Client: My target is a type II toxin-antitoxin system RelE/ParE family toxin from Pandoraea.

Target sequence: MIPIVWTRRAANERYDAYRYLLPKTAAAPGRQSREISAQVLWLQRYPNLGRRGRVMGTREFLIRRTPYLAIYRHRADLSRNEIMRFLHGAQLWH

Starting binder: MKESEFLKYIKGQLDDLIEQAENAKDEDKKEDVKDLKEFIDSVGGKSEKEQKEVFKKAAKKAKKLGKKYDSYFFFFYRILKNYLKINQ

Computed backbone of the complex, before any changes:
Amino acid sequence: MIPIVWTRRAANERYDAYRYLLPKTAAAPGRQSREISAQVLWLQRYPNLGRRGRVMGTREFLIRRTPYLAIYRHRADLSRNEIMRFLHGAQLWH
Amino acid sequence: MKESEFLKYIKGQLDDLIEQAENAKDEDKKEDVKDLKEFIDSVGGKSEKEQKEVFKKAAKKAKKLGKKYDSYFFFFYRILKNYLKINQ
């Protein structure tokens, strides 16, 4: 299987999501984190799970049971999946 | 966040990275993440002052891994730094 890598922007957005949940509840970061991690692992195994994105060469993966959307590129030329963005509020909801 | 909940959270994230590295057959990354996880595991049974030192060193290790591998390790760096700041 090919590696998953995160851009600096996506990593910062991941941190923003973590920070948003800290004052809400102690349990919510753990539950959402498990969903995010498990589904990113599935994306490593099945890189075409995301729908084709609006930007050419990108795909969009809704992380089920969370409000998060990952924008990624399957870089066959570099043998990696690049998570470009980690966004709150998928366009399909509000 | 309580220390036990924070440790469970961070170790779970590292376990997932170990699996990702194993899936990619990236033995260097797998070993480096395992080393970081084992280092964080060493916090058990230490004094509060010693625990802070473990987390400070873990943050430095995470920052180095972010430069070596990918930016997801900067996420770990930032959550460790934030934890230390909140618990000062």
């Amino acid at each position: 299987m090919i590696p998953i890598v995160w851009t600096r922007r996506a990593a910062n957005e991941r941190y923003d999501a973590y920070r948003y949940l800290l004052p809400k509840t102690a349990a919510a970061p753990g539950r959402q984190s498990r969903e995010i991690s498990a589904q990113v692992l599935w994306l490593q195994r099945y890189p075409n799970l995301g729908r084709r994105g609006r930007v050419m060469g990108t795909r969009e993966f809704l992380i089920r049971r969370t409000p998060y959307l990952a924008i990624y590129r399957h870089r066959a030329d570099l043998s990696r999946n690049e998570i470009m963005r980690f966004l709150h509020g998928a366009q399909l909801w509000h | 966040m309580k220390e036990s909940e924070f440790l469970k959270y961070i170790k779970g994230q590292l376990d997932d990275l170990i699996e990702q590295a194993e899936n990619a057959k990236d033995e260097d990354k797998k070993e480096d993440v395992k080393d970081l996880k084992e280092f964080i595991d060493s916090v058990g049974g230490k004094s509060e002052k010693e625990q802070k030192e473990v987390f400070k060193k873990a943050a430095k290790k995470a920052k180095k891994l972010g430069k070596k591998y990918d930016s997801y390790f900067f996420f770990f760096y930032r959550i460790l730094k934030n934890y230390l700041k909140i618990n000062q």

Consultant: All structures and binding effects here are computed rather than measured.

Client: Gain, loss or no change from F74L?

Consultant: No change is predicted. Phe74, in the binder's fourth helix, rests against the target's Arg8, which the smaller leucine only grazes. That contact seems to count for little. The starting design remains the parent sequence.

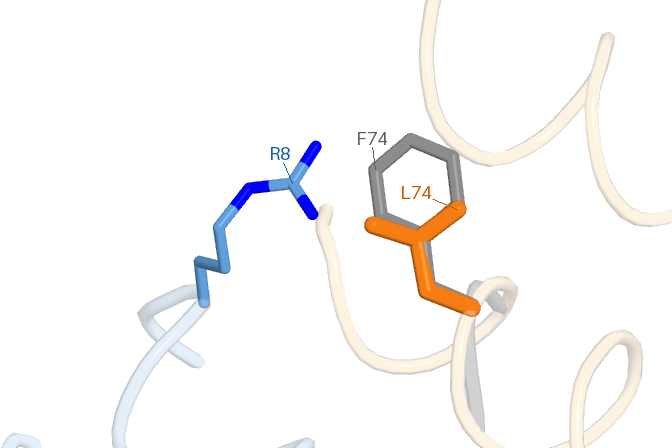
F74L beside the target's Arg8, with the old side chain gray, the new one orange and target residues blue. Throughout, dashed lines are the polar contacts of just the one model drawn; the discussion ignores those that don't recur across predictions.

Client: Is the R78W mutant worth synthesizing if my goal is tighter binding?

Consultant: Probably not; predicted binding looks unchanged. The binder's Arg78 hydrogen-bonds to the target's Asn12 and lies against Tyr15. Tryptophan gives up the bond but covers the target's Arg8, Ala11, Asn12 and Tyr15, perhaps an even trade. Arg78 stays.

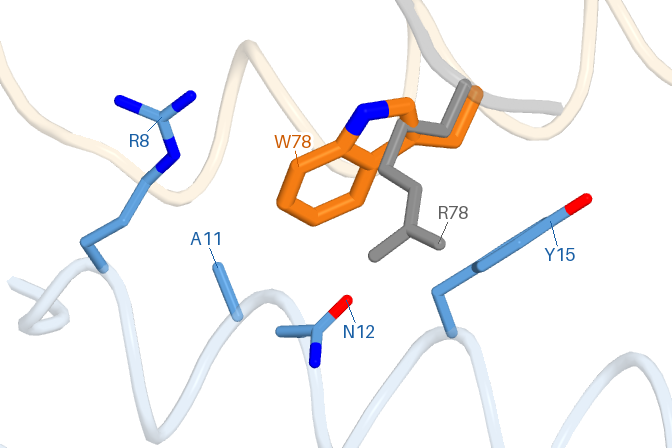
R78W with the target's Arg8, Ala11, Asn12 and Tyr15.

Client: Is N82L harmful or helpful?

Consultant: Helpful, by the prediction. Asn82, further along the fourth helix, only skims the target's Tyr15, Arg19 and Leu22. Leucine settles against Tyr18 and Leu22, and a nonpolar side chain plausibly suits that greasy patch better than an amide. N82L joins the parent sequence.

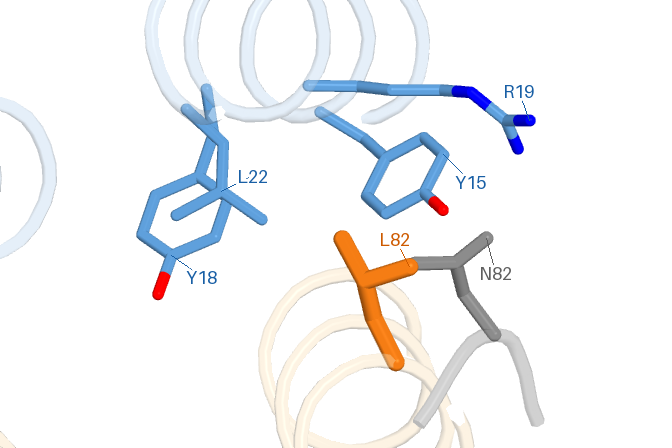
N82L with the target's Tyr15, Tyr18, Arg19 and Leu22.

Client: Gain, loss or no change from Y9M?

Consultant: A predicted gain. In the parent sequence, Tyr9 of the first helix touches the target's Gly30 and Arg31. Methionine keeps Gly30 and reaches Tyr18 and Ser33 instead of Arg31, so a flexible chain may fit better than a rigid ring. The binder's Asp16 loses a salt bridge to the target's Arg34, but Y9M is carried forward.

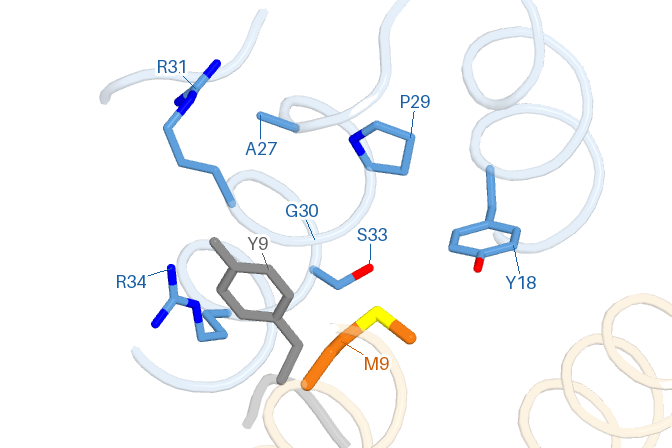
Y9M with nearby target residues, including Tyr18, Gly30, Arg31 and Ser33.

Client: Would D70P be worth making for tighter binding?

Consultant: No, it is predicted to bind far worse. Asp70, in the loop before the fourth helix, leans on the target's Val5. The mutant has no reliable modelled placement, so I can only suggest that proline constrains this loop unfavorably. Asp70 stays.

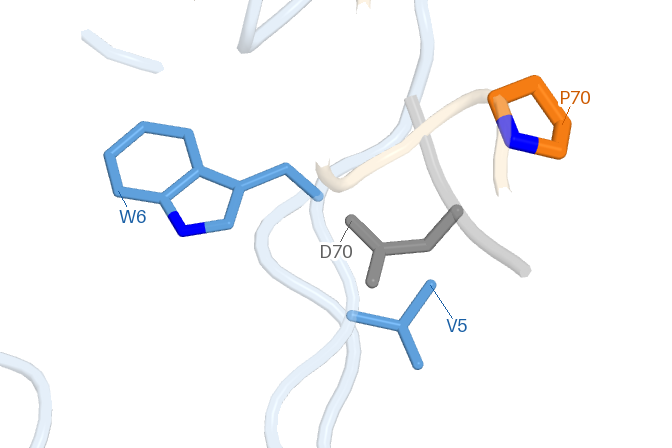
D70P with the target's Val5 and Trp6.

Client: Is I86E harmful or helpful?

Consultant: Neither, in the model. Ile86, near the binder's C-terminus, touches the target's Leu22, while glutamate hardly reaches it. This contact seems peripheral enough to spare, and the parent sequence stands.

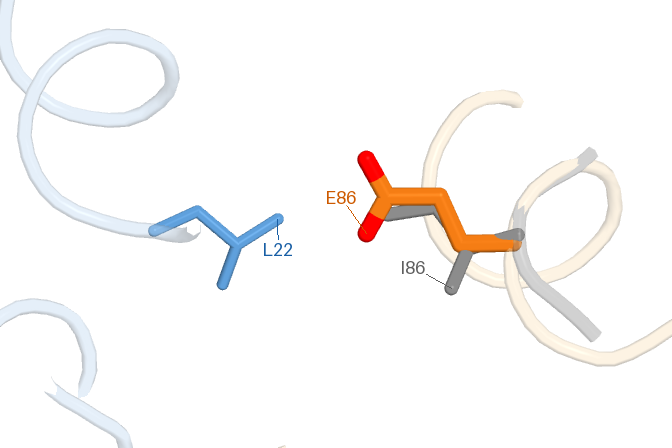
I86E beside the target's Leu22.

Client: Gain, loss or no change from F75H?

Consultant: A large predicted loss. Phe75, in the fourth helix, sits against the target's Arg14 and Tyr15. Histidine keeps both contacts and adds a hydrogen bond to the Tyr15 backbone, though the binder's Gln13 loses its packing against the target's Ser33 and Ser37. The contacts don't fully explain the drop; a smaller, more polar ring may fill the site poorly. I would drop this change.

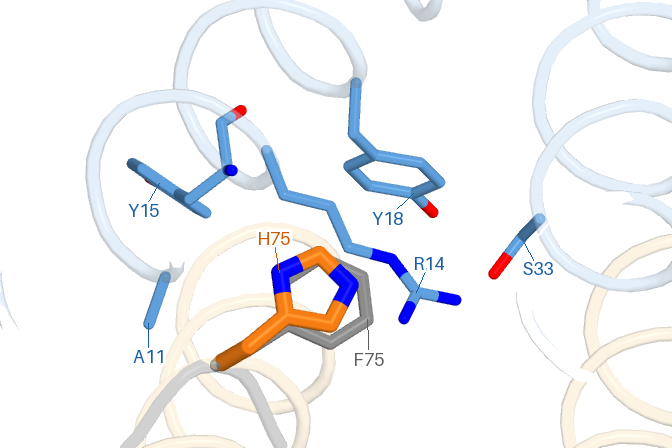
F75H with the target's Ala11, Arg14, Tyr15, Tyr18 and Ser33.

Client: Is the D70A mutant worth synthesizing?

Consultant: No, the prediction is weaker binding. Alanine loses aspartate's contact with the target's Val5, and new hydrogen bonds from the binder's Gln13 and Ser71 don't compensate. Since proline also fares badly, aspartate may matter for both that contact and the local backbone shape. It stays.

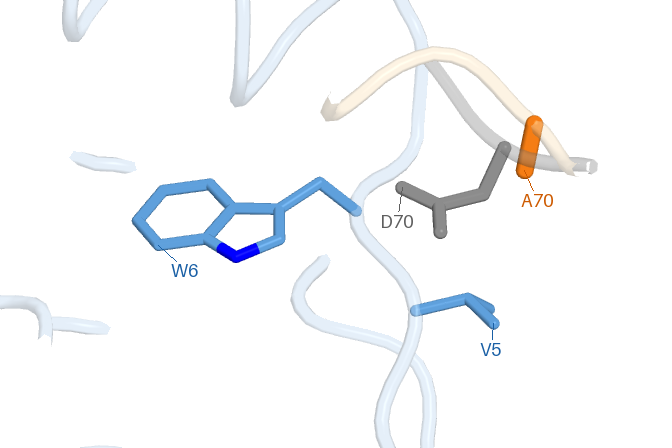
D70A with the target's Val5 and Trp6.

Client: Is A24V/Y72D/F75Y harmful or helpful?

Consultant: Helpful, according to the model. At the end of the first helix, Val24 touches the target's Ile2 and Pro3, where alanine reaches only Pro3. In the fourth helix, Asp72 keeps tyrosine's contact with the target's Trp6 and adds a hydrogen bond to it. Tyr75 lies against the target's Arg14 and Tyr15, as phenylalanine does. Extra nonpolar contact and the new bond could both help, but no single change can take the credit. All three enter the parent sequence.

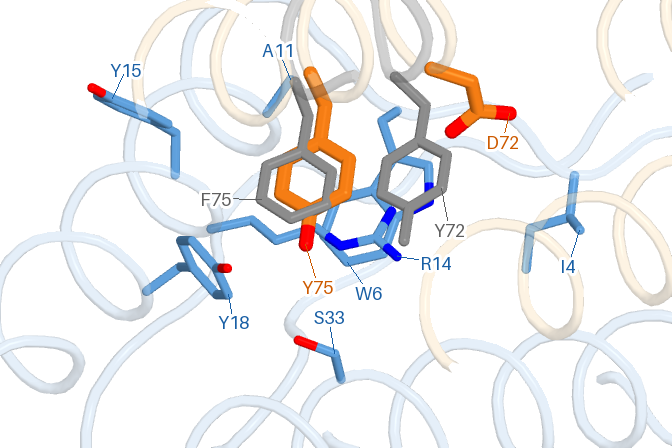
Y72D and F75Y with nearby target residues, including Trp6, Arg14 and Tyr15.

Client: Gain, loss or no change from S71M?

Consultant: A large loss is predicted. Ser71, at the start of the fourth helix, hydrogen-bonds to the backbone of the target's Arg8. Methionine loses that bond, and the binder docks differently, with Met71 against the target's Arg52. The original site may have little room for it. Serine stays.

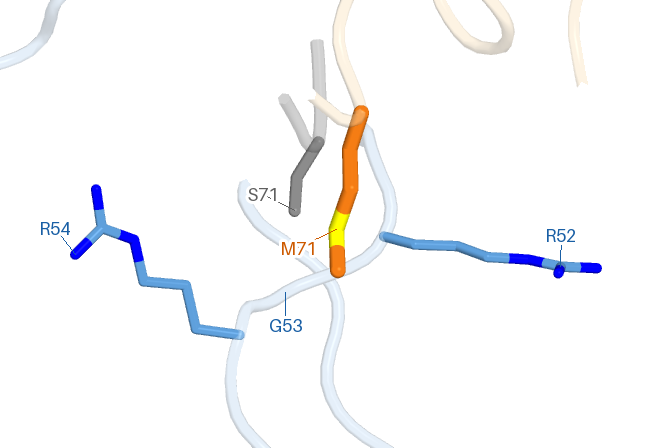
S71M with the target's Arg52, Gly53 and Arg54, the old binder laid onto the new pose.

Client: Should I make F6Y if I want tighter binding?

Consultant: No, it is expected to bind worse. Phe6, in the first helix, only brushes the target's Tyr18, and tyrosine does the same. The binder's Met1 loses the target's Pro29 while a few contacts appear elsewhere, leaving the cause unclear. Phe6 is retained.

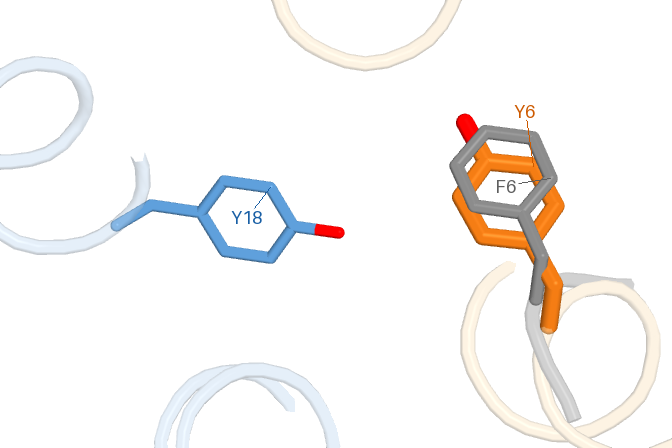
F6Y beside the target's Tyr18.

Client: Is G12S/V54I/S71M harmful or helpful?

Consultant: Very harmful, by the prediction. In the first helix, Ser12 meets the target's Arg34, which glycine only grazes. Binder position 54, in the third helix, has no lasting target contact either way. Met71 lies against the target's Thr7 and Arg8 without serine's hydrogen bond, and the binder's Asp72 loses its hold on the target's Trp6. S71M is the likely culprit, given its result alone, and the other two can't be judged separately. None is kept.

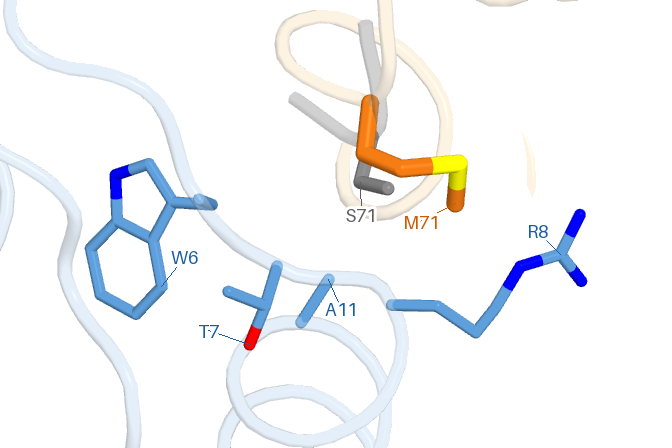
S71M in the triple mutant, with the target's Trp6, Thr7, Arg8 and Ala11.

Client: Gain, loss or no change from I86L?

Consultant: No change in predicted binding. Leucine is as nonpolar as isoleucine but makes only glancing contact with the target's Leu22. As with glutamate, loosening that contact seems to cost little. Ile86 stays.

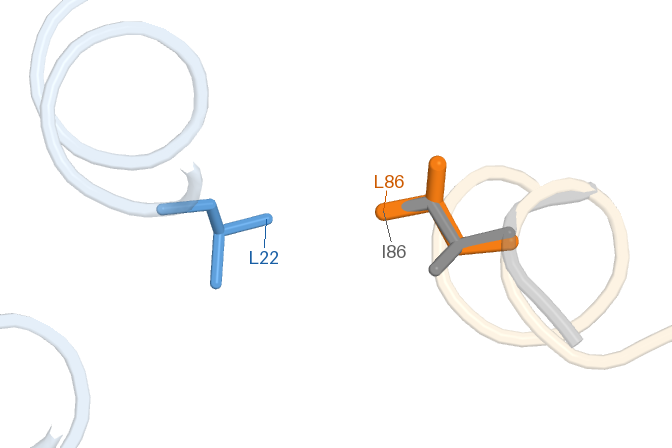
I86L beside the target's Leu22.

Client: Is the E19K mutant worth synthesizing for tighter binding?

Consultant: Probably not; modelled binding is about the same. Glu19, in the first helix, rests on the target's Leu41 and forms a salt bridge with Arg45. Lysine keeps the Leu41 contact and loses the bridge. Even reversing the charge is tolerated, suggesting that the bridge adds little. The parent sequence keeps Glu19.

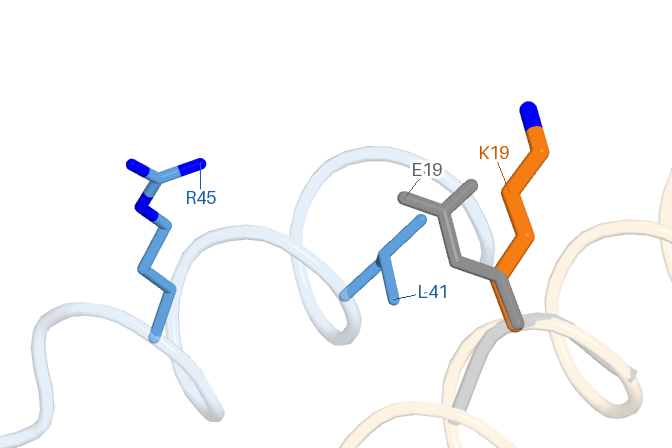
E19K with the target's Leu41 and Arg45.

Client: Is F6L harmful or helpful?

Consultant: Harmful, in the model. Leucine loses even phenylalanine's slight touch on the target's Tyr18. The binder's Met1 shifts from the target's Pro29 to Tyr18, and contacts with the target's Arg45 and Leu22 disappear. With tyrosine also worse, Phe6 may help indirectly by positioning the binder's N-terminal end. It stays.

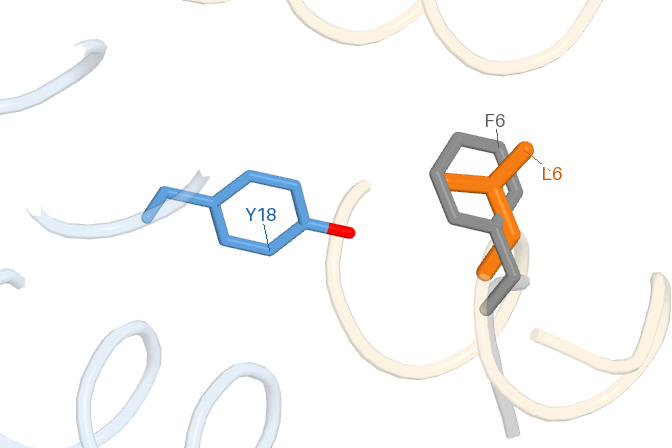
F6L beside the target's Tyr18.

Client: Gain, loss or no change from I86E on the current parent sequence?

Consultant: Again, no predicted change. Glutamate loosens the contact with the target's Leu22, while the binder's Met1 picks up the target's Tyr18. Position 86 still looks permissive, and the change is not adopted.

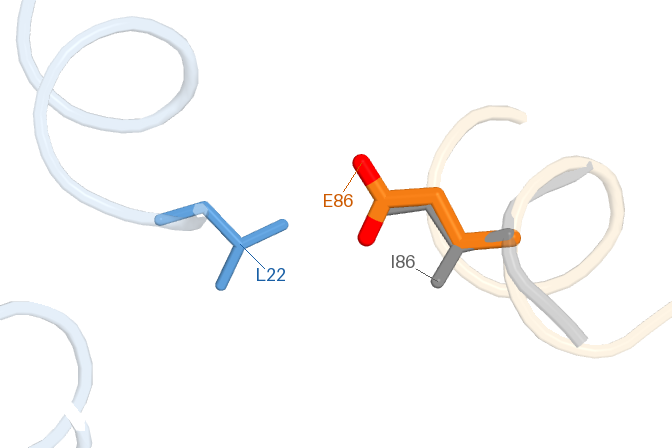
I86E on the updated parent sequence, beside the target's Leu22.

Client: Would S71V be worth making?

Consultant: No, predicted binding is far worse. Valine presses against the target's Trp6, Thr7 and Arg8 but loses the hydrogen bond to the Arg8 backbone. The binder's first helix also loses contacts with the target's Ser37, Leu41 and Arg45. Together with methionine, this suggests that nonpolar bulk cannot replace serine's small, hydrogen-bonding side chain. Ser71 stays.

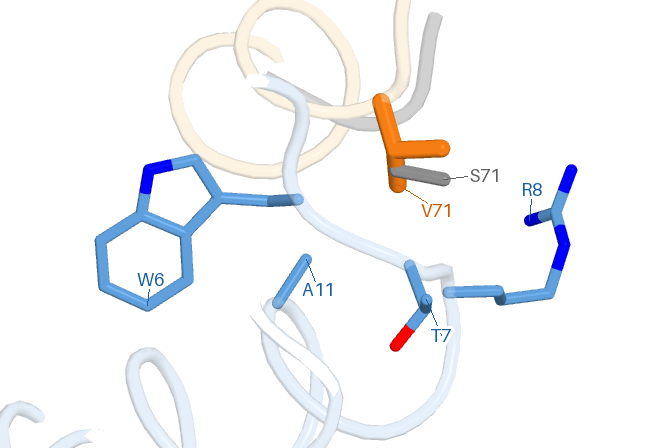
S71V with the target's Trp6, Thr7, Arg8 and Ala11.

Client: Is Q20W harmful or helpful?

Consultant: Predicted to be very harmful. Gln20, in the first helix, nestles against the target's Leu41 and Gln44, with a backbone hydrogen bond to Gln44. The mutant cannot be placed on the target with confidence. Tryptophan may be too bulky here, though no dependable contacts confirm that. Gln20 stays.

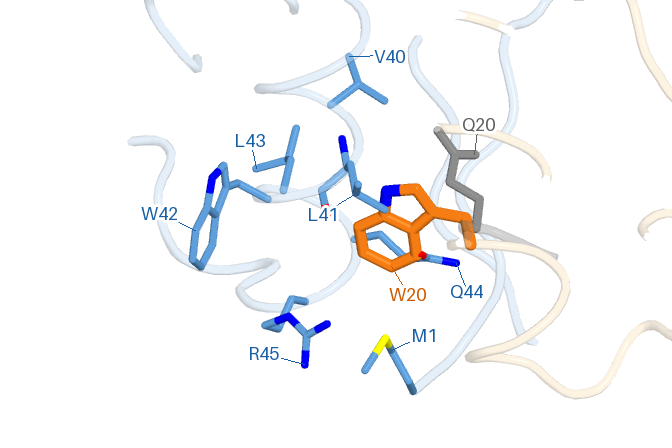
Q20W laid onto the earlier design's pose, with target residues including Leu41 and Gln44.

Client: Which design is best overall, and what does this target want?

Consultant: The best carries Y9M/A24V/Y72D/F75Y/N82L. Its predicted binding is far better than the starting design's, and its interface is modelled with confidence.

Final binder: MKESEFLKMIKGQLDDLIEQAENVKDEDKKEDVKDLKEFIDSVGGKSEKEQKEVFKKAAKKAKKLGKKYDSDFFYFYRILKLYLKINQ

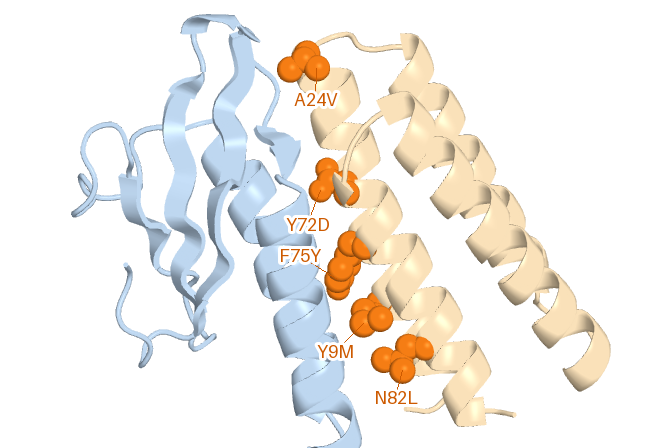
The final complex, with the target pale blue, the binder pale orange and side chains that differ from the start as orange spheres.

Consultant: The predictions favor an interface carried by the binder's first and fourth helices. In the first, they favor flexible, nonpolar Met9 against the target's Tyr18, Gly30 and Ser33, and Gln20 against Leu41 and Gln44. Phe6 is preferred despite its slight contact. The binder's Gln13, Asp16 and Asn23 supply hydrogen bonds but are untested.

In and just before the fourth helix, they favor Asp70 by the target's Val5, small polar Ser71 bonded to the target's Arg8 backbone, a phenylalanine or tyrosine ring at 75 against the target's Arg14 and Tyr15, and nonpolar Leu82 by the target's Tyr18 and Leu22. The binder's Val24, Asp72 and Tyr75 are supported only as a group, while positions 19, 74, 78 and 86 tolerate the changes tried.

The predictions argue against tyrosine or leucine at binder position 6, tryptophan at 20, proline or alanine at 70, larger nonpolar side chains at 71, and histidine at 75.